Q: The target is an ANTAR domain-containing protein from Streptomyces.
Target sequence: MTAPDGAGGVPWSRSVRAQADNLREQAGRLRASADAVTLLGEEGTVLRQRILTHADRAETAARSLERAAESLLGHEAVLAALARKRRESGGAPRIG
Starting minibinder: KKKKKKLKKKRKKLKKLKKELKKLLKELKKALKILESMPDEHPDVIKALEKIISDIEELIDEIDNIDDGIIDTLTQSTNTPMNATSAIQAAMQ
Every structure here is modelled, and whether a mutation strengthens, weakens or preserves binding was judged by computation, not by experiment. The first step combines K23P, L24Y and I52L, the first two in the binder's helix 1 and the third in helix 2. What happens?

A: Predicted binding is far weaker, so the parent stays the starting design. Lys23 packs against the target's Gln26, and Pro23 hardly reaches it. Tyr24 keeps Leu24's contacts with Gln26 and Ala58 and adds Leu30, while Leu52 keeps Arg57 and adds Ala58. The binder's Glu27 loses its backbone hydrogen bond to Gln19. Proline tends to disrupt helices, which may be the problem, but the three mutations aren't separated.

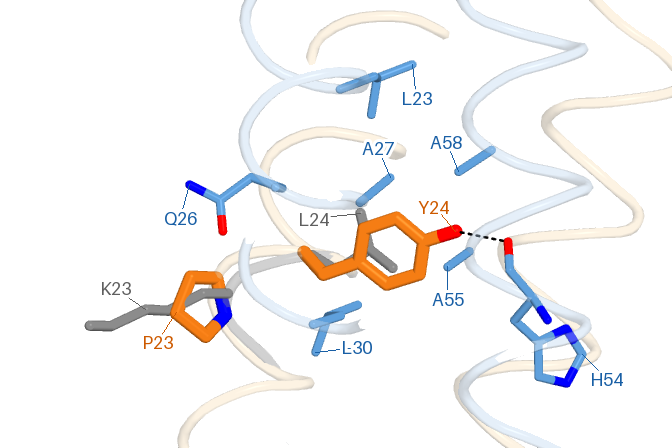
K23P and L24Y near the target's Gln26, Leu30 and Ala58, with old side chains gray, new ones orange and target residues blue. Each close-up shows one of several predicted models, with close polar atoms joined by dashes; a bond that most other predictions lack is treated as absent in the text.

Q: Next, K23R, E27N and L35T, all in helix 1 of the same parent?

A: Predicted binding is about the same, and the parent is kept. Arg23 gives up Gln26 and sits near the target's Arg29, a like charge. Glu27 bonds to Gln19 through both backbone and side chain and packs on Asn22; Asn27 keeps only the backbone bond. Thr35 hardly meets Leu65, where Leu35 packs. Pro39 gains Leu72, while Val45 loses Ser64. The contacts alone would suggest a loss, so they don't explain the even result.

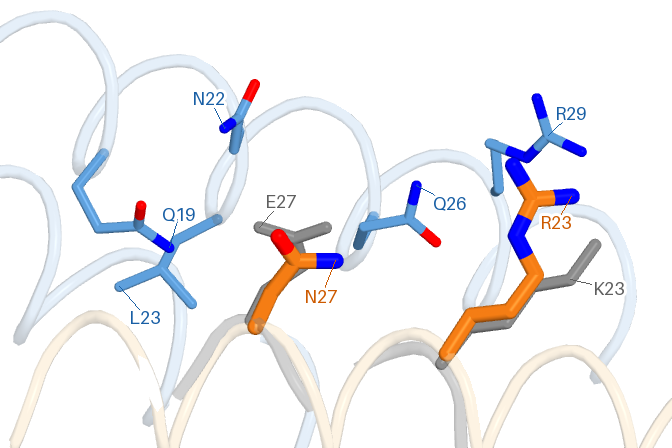
K23R and E27N beside the target's Gln19, Asn22, Gln26 and Arg29.

Q: What about L28K in helix 1 with D55E and L59Y in helix 2?

A: Predicted binding is far weaker, and the parent is unchanged. In the parent, Leu28 packs on the target's Leu23, Asp55 packs on His54 and forms a salt bridge with Arg57, and Leu59 packs on Leu47 and Ile51. The model can't place this variant reliably, so it offers no new contacts to compare. Putting a charged lysine where leucine meets leucine is a plausible cost, but the step doesn't isolate it.

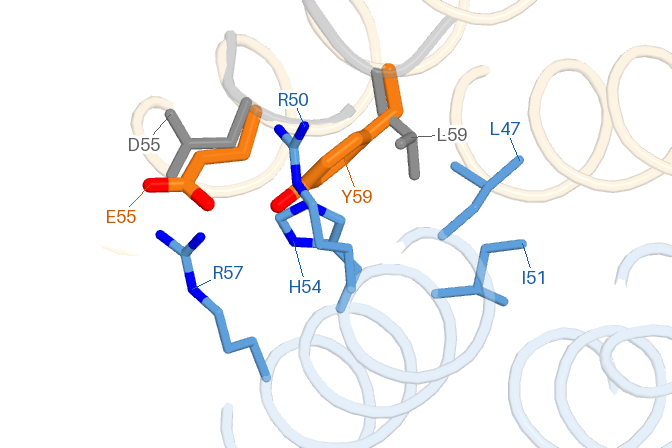
D55E and L59Y, laid onto the earlier design's pose, near the target's Leu47, Ile51, His54 and Arg57.

Q: Now a single mutation in the loop between the helices, H42F?

A: Predicted binding is stronger, and H42F is carried into the new parent. His42 packs only on the target's Ala68; Phe42 covers Ala68, Ser71 and Leu72. A larger, less polar ring probably suits this mostly nonpolar patch better. The gain comes despite losses elsewhere: Lys10 lets go of Leu39 and Lys13 of Ala36, though Ile34 picks up Ser15.

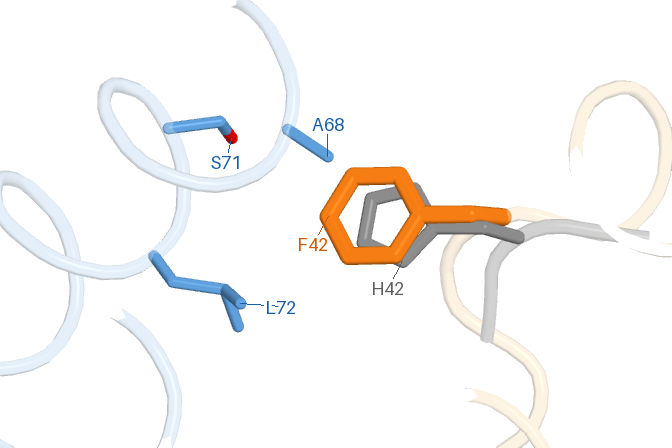
H42F against the target's Ala68, Ser71 and Leu72.

Q: With Phe42 in place, how does D55E do alone in helix 2?

A: Predicted binding is weaker, so Asp55 remains. The salt bridge with the target's Arg57 survives, but the packing moves from Arg57 to His54. Since the charge is the same, the extra length of glutamate is the likely difference: this spot seems to favor the shorter acid.

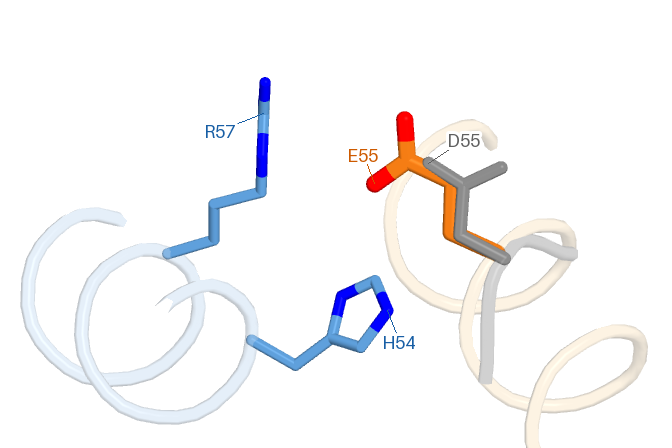
D55E beside the target's His54 and Arg57.

Q: And L28A alone, in helix 1?

A: Weaker predicted binding again, and Leu28 stays. Leucine packs on the target's Leu23, while alanine scarcely meets it. Lys13, Ile52 and Asp55 pick up contacts with Ala36, Ala58 and His54, but these don't make up for it. The simplest inference is that alanine is too small to cover Leu23.

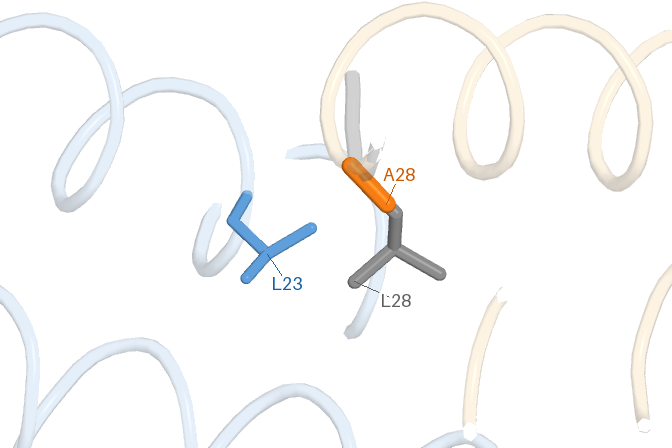
L28A facing the target's Leu23.

Q: Suppose the nonpolar side chains are only reshaped: L17I and L28M in helix 1, I52V in helix 2?

A: Predicted binding is weaker, and none of the three is kept. Ile17 holds on to the target's Val37 and Ile51 but trades Leu47 for Ser33. Met28 still packs on Leu23, Val52 still packs on Arg57, and Ala31 gains Leu65. Changes this small don't clearly explain the drop, and the step can't assign it to one position.

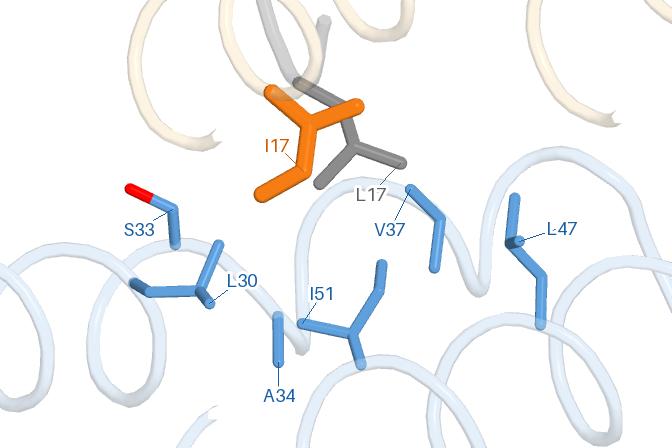
L17I among the target's Ser33, Val37, Leu47 and Ile51.

Q: K30N, L35W and S37L, toward the end of helix 1?

A: Predicted binding is far weaker, and the parent stands. There, Leu35 packs on the target's Leu65, while Lys30 and Ser37 only graze Gln19 and Trp12. No dependable placement emerges for the variant, so its contacts can't be read. Tryptophan is much bulkier than leucine and may not fit, but the other two mutations could matter as well.

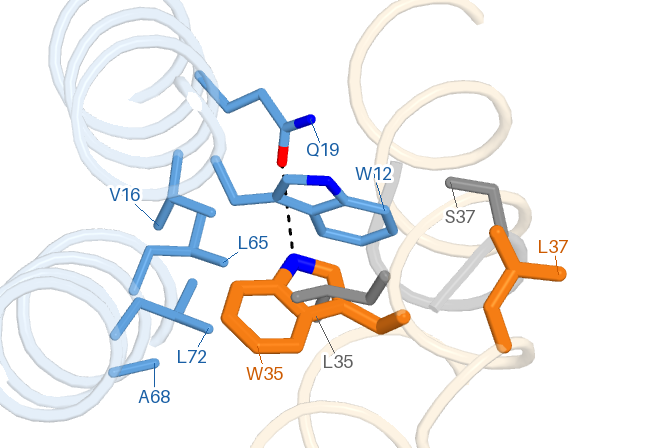
L35W and S37L near the target's Trp12, Val16, Leu65 and Leu72.

Q: L28I and K30S in helix 1, with D55N in helix 2?

A: Far weaker predicted binding, with nothing carried forward. The parent's Leu28 packs on the target's Leu23, Lys30 grazes Gln19, and Asp55 pairs with Arg57. Once more the modelled pose is too uncertain to interpret. Asparagine has no charge to offer Arg57, which is a reasonable suspect, though not one this step singles out.

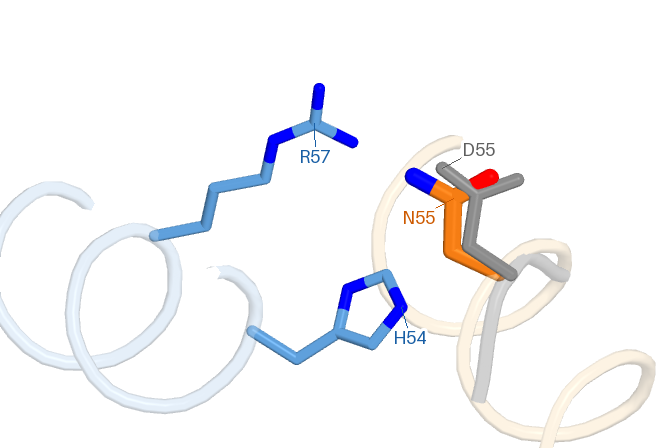
D55N by the target's His54 and Arg57.

Q: Three more in helix 1: L17M, E20L and E27A?

A: Predicted binding is stronger, and all three enter the new parent. Met17 trades the target's Leu47 for Ser33 while keeping Val37 and Ile51. Leu20 packs on Arg29 where Glu20 packed on Leu30. Ala27 loses Glu27's packing on Asn22 and only grazes its surroundings. Elsewhere Lys9 and Lys10 gain Leu39, and Leu59 gains Ile51. Those added contacts may help, but credit can't be divided among the mutations.

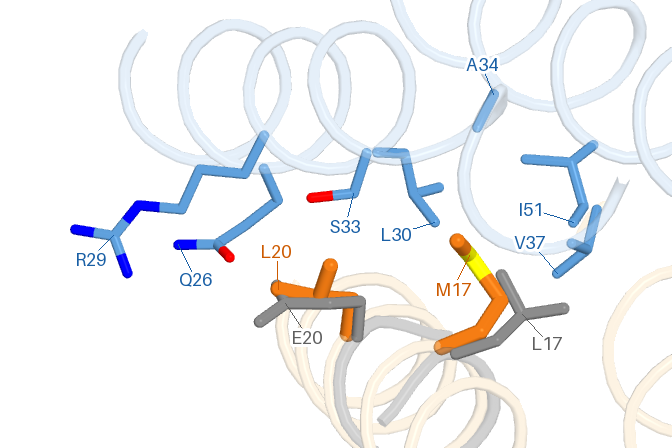
L17M and E20L near the target's Arg29, Leu30, Ser33, Val37 and Ile51.

Q: On that parent, K10V and A27L in helix 1, plus M38L in the loop?

A: Predicted binding is far weaker, so the parent keeps Lys10, Ala27 and Met38. Yet the contacts look intact: Val10 still packs on the target's Leu39 and Leu40, Leu38 on Trp12 and Leu72, and Leu27 now packs on Asn22, Leu23 and Gln26. The contacts don't explain the fall; more packing at position 27 doesn't rescue the combination.

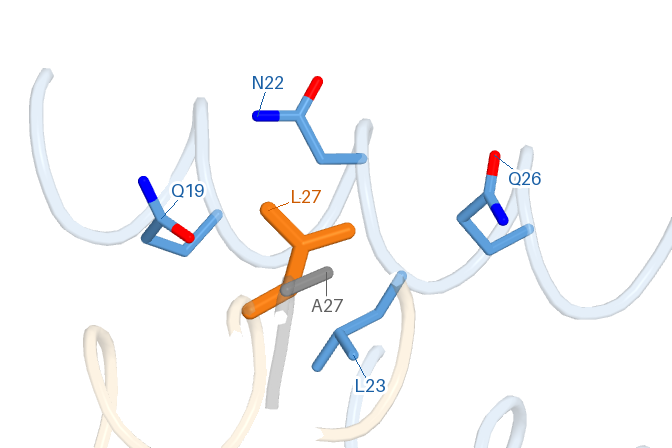
A27L near the target's Asn22, Leu23 and Gln26.

Q: I56A alone, in helix 2?

A: Predicted binding is weaker, and Ile56 stays. Isoleucine packs on the target's His54, which alanine just about touches. As the only mutation, it suggests that the side chain's bulk matters here.

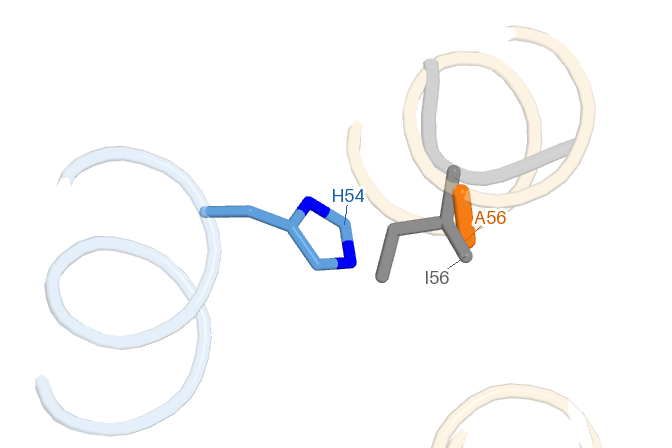
I56A at the target's His54.

Q: K23Y alone, in helix 1?

A: Predicted binding is essentially unchanged, and the parent keeps Lys23. That lysine lies near the target's Arg29, a like charge. Tyr23 removes the clash of charges but makes only slight contact with Gln26. One reading is that the side chain at this position contributes little either way.

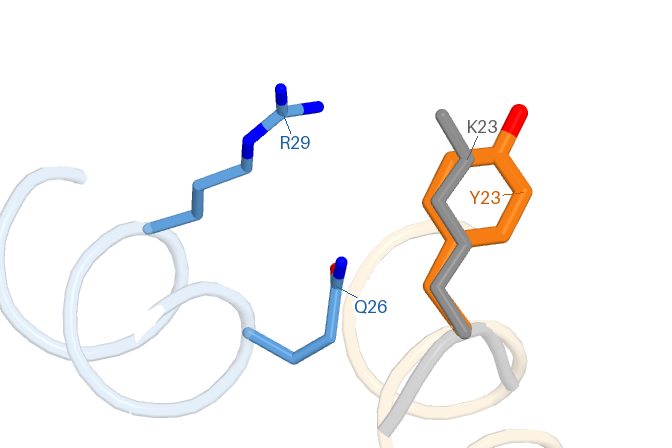
K23Y near the target's Gln26 and Arg29.

Q: L28H in helix 1 with V45I and L59I in helix 2?

A: Weaker predicted binding, and the parent holds. His28 keeps the target's Leu23 and adds Ala58; Ile45 keeps Ser64 but drops Leu65; Ile59 retains Leu47, Arg50, Ile51 and His54. Phe42 also loses Ser71. Histidine is more polar than leucine, a possible cost beside Leu23, but the three effects remain tangled.

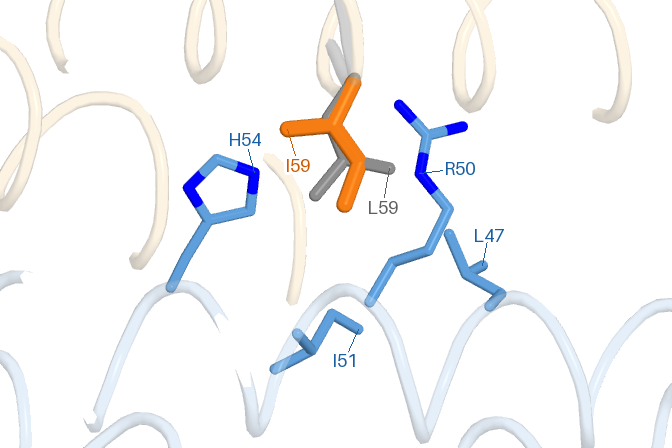
L59I among the target's Leu47, Arg50, Ile51 and His54.

Q: L28F and L35F in helix 1, with I63E in helix 2?

A: Predicted binding is far weaker, and all three are dropped. Both rings gain contacts: Phe28 adds the target's Ala58 and Ala61 to Leu23, and Phe35 adds Val16 and Ala68 to Leu65. Glu63 still packs on Leu47, but Leu24, Val45 and Ile52 lose Ala58, Ser64 and Arg57. A charge against nonpolar Leu47 is a likely burden, though not an isolated one.

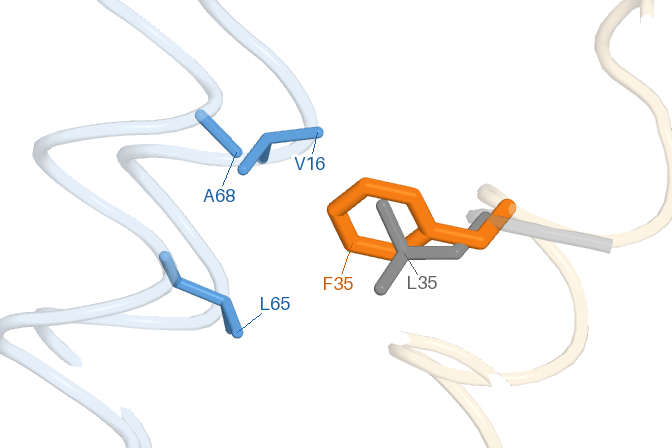
L35F near the target's Val16, Leu65 and Ala68.

Q: K10Y, L24Q and I34T, spread along helix 1?

A: Predicted binding is far weaker, and the parent is kept. Tyr10 gains the target's Ala36 and Val37, including a hydrogen bond to Val37's backbone. Gln24 bonds to Leu23's backbone and packs on Leu23, but loses Leu30 and Ala58. Thr34 swaps Gln19 for Trp12. The whole pose shifts, and Lys9, Leu14 and Met17 lose Leu39, Leu40 and Val37. Polar Gln24 may suit the nonpolar neighbors poorly, but the shift blurs any single cause.

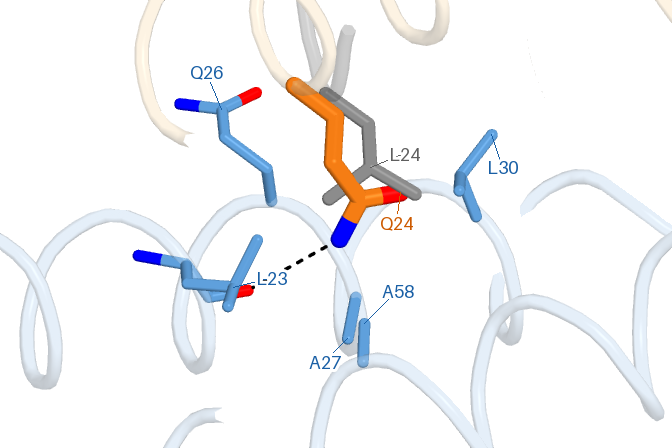
L24Q near the target's Leu23, Gln26, Leu30 and Ala58.

Q: M17F and A31L in helix 1, with F42H returning the loop to its original histidine?

A: Predicted binding is far weaker, so Met17, Ala31 and Phe42 remain. In the parent they pack on the target's Ser33, Val37 and Ile51; on Gln19; and on Ala68, Ser71 and Leu72, respectively. The variant's pose is unreliable, leaving no contacts to explain the loss. Giving up Phe42 fits the earlier H42F result, but the other two mutations may contribute.

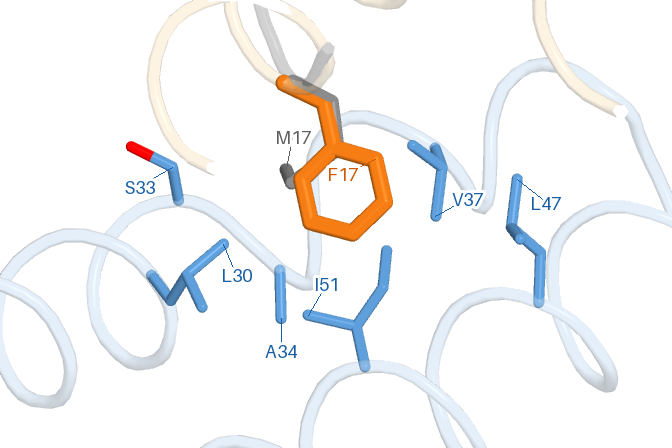
M17F, laid onto the earlier design's pose, near the target's Ser33, Val37, Leu47 and Ile51.

Q: K10R in helix 1 with M38Q and P39A in the loop?

A: Far weaker predicted binding, and no change to the parent. Arg10 keeps the target's Leu39 and Leu40 and adds a hydrogen bond to Leu39's backbone. Gln38 keeps Leu72 but loses Trp12, and Ala39 loses Trp12 too. Ala31 gains Leu65 as Ile34 loses Gln19. Weaker cover over Trp12 is a plausible cause, shared between two loop mutations.

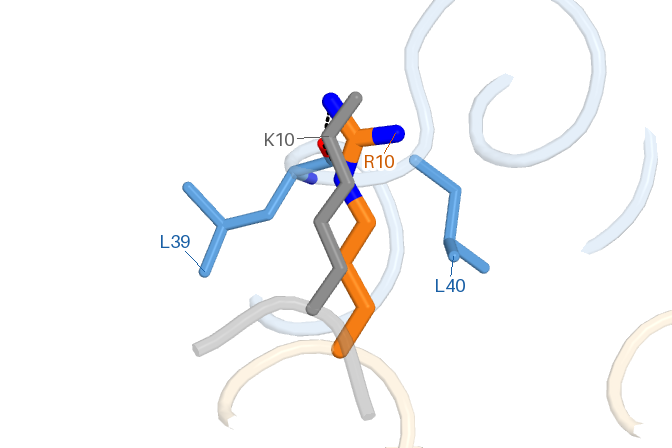
K10R beside the target's Leu39 and Leu40.

Q: L35M in helix 1 with A48Q and I70L in helix 2?

A: Predicted binding is stronger, and all three are carried forward. Met35 keeps the target's Leu65 and adds Val16. Ala48 has no steady contact, whereas Gln48 packs on Ala61 and hydrogen-bonds to Ser64. Leu70 grazes Leu40 just as Ile70 did, and Val45 loses Ser64. The new contacts at 35 and 48 plausibly help, but their shares are unknown.

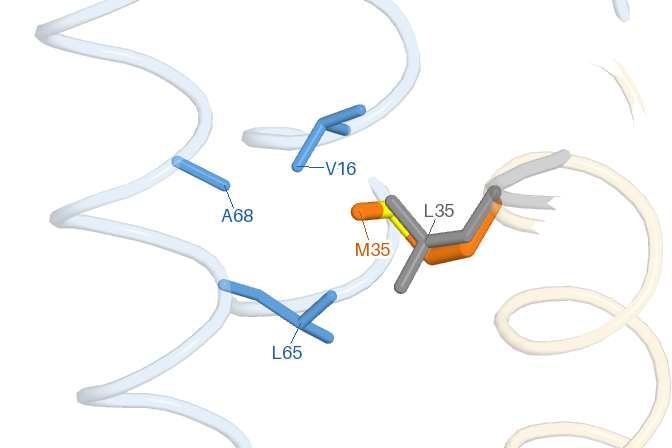
L35M near the target's Val16, Leu65 and Ala68.

Q: Which design is best overall, then?

A: The one from that last step, carrying L17M, E20L, E27A, L35M, H42F, A48Q and I70L. Its predicted binding is far stronger than the starting design's.
Final design: KKKKKKLKKKRKKLKKMKKLLKKLLKALKKALKIMESMPDEFPDVIKQLEKIISDIEELIDEIDNIDDGLIDTLTQSTNTPMNATSAIQAAMQ

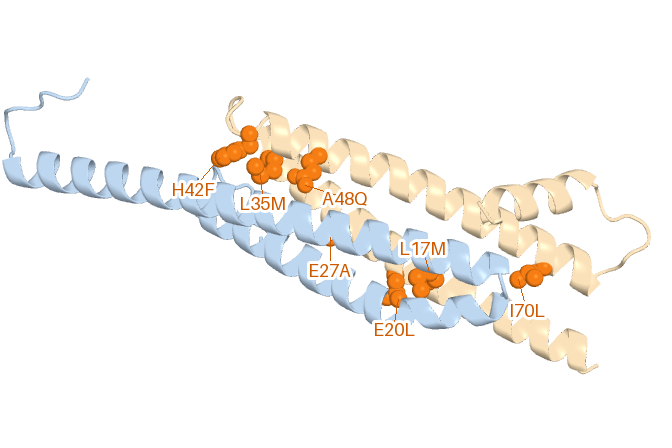
The whole final complex, with the target pale blue, the binder pale orange and the side chains that differ from the start as orange spheres.

Q: What does this target want from a binder?

A: The predictions favor a mostly nonpolar face with a few well-placed polar partners. The clearest lessons come from single mutations. In the loop, position 42 favors a large aromatic, Phe over His, across the target's Ala68, Ser71 and Leu72. Position 28 needs more than alanine against Leu23; leucine outlasts every substitute, though the others were tried only in combinations. Position 56 favors isoleucine's bulk at His54. Position 55 favors aspartate for Arg57, over the longer glutamate.

Other preferences are less certain. Met17, Met35 and Gln48 arrive in stronger combinations, contacting Ser33, Val37 and Ile51; Val16 and Leu65; and Ala61 and Ser64. Leu24, Met38 and Leu59 keep their places too, but their replacements were never tested alone. Position 23 tolerates lysine or tyrosine, and perhaps arginine.

What to avoid: trimming nonpolar side chains that cover Leu23 or His54, and, more tentatively, proline within helix 1, charge against Leu23 or Leu47, and thinner cover over Trp12. Nor is a longer contact list enough: several variants gain contacts and are still predicted to bind far more weakly.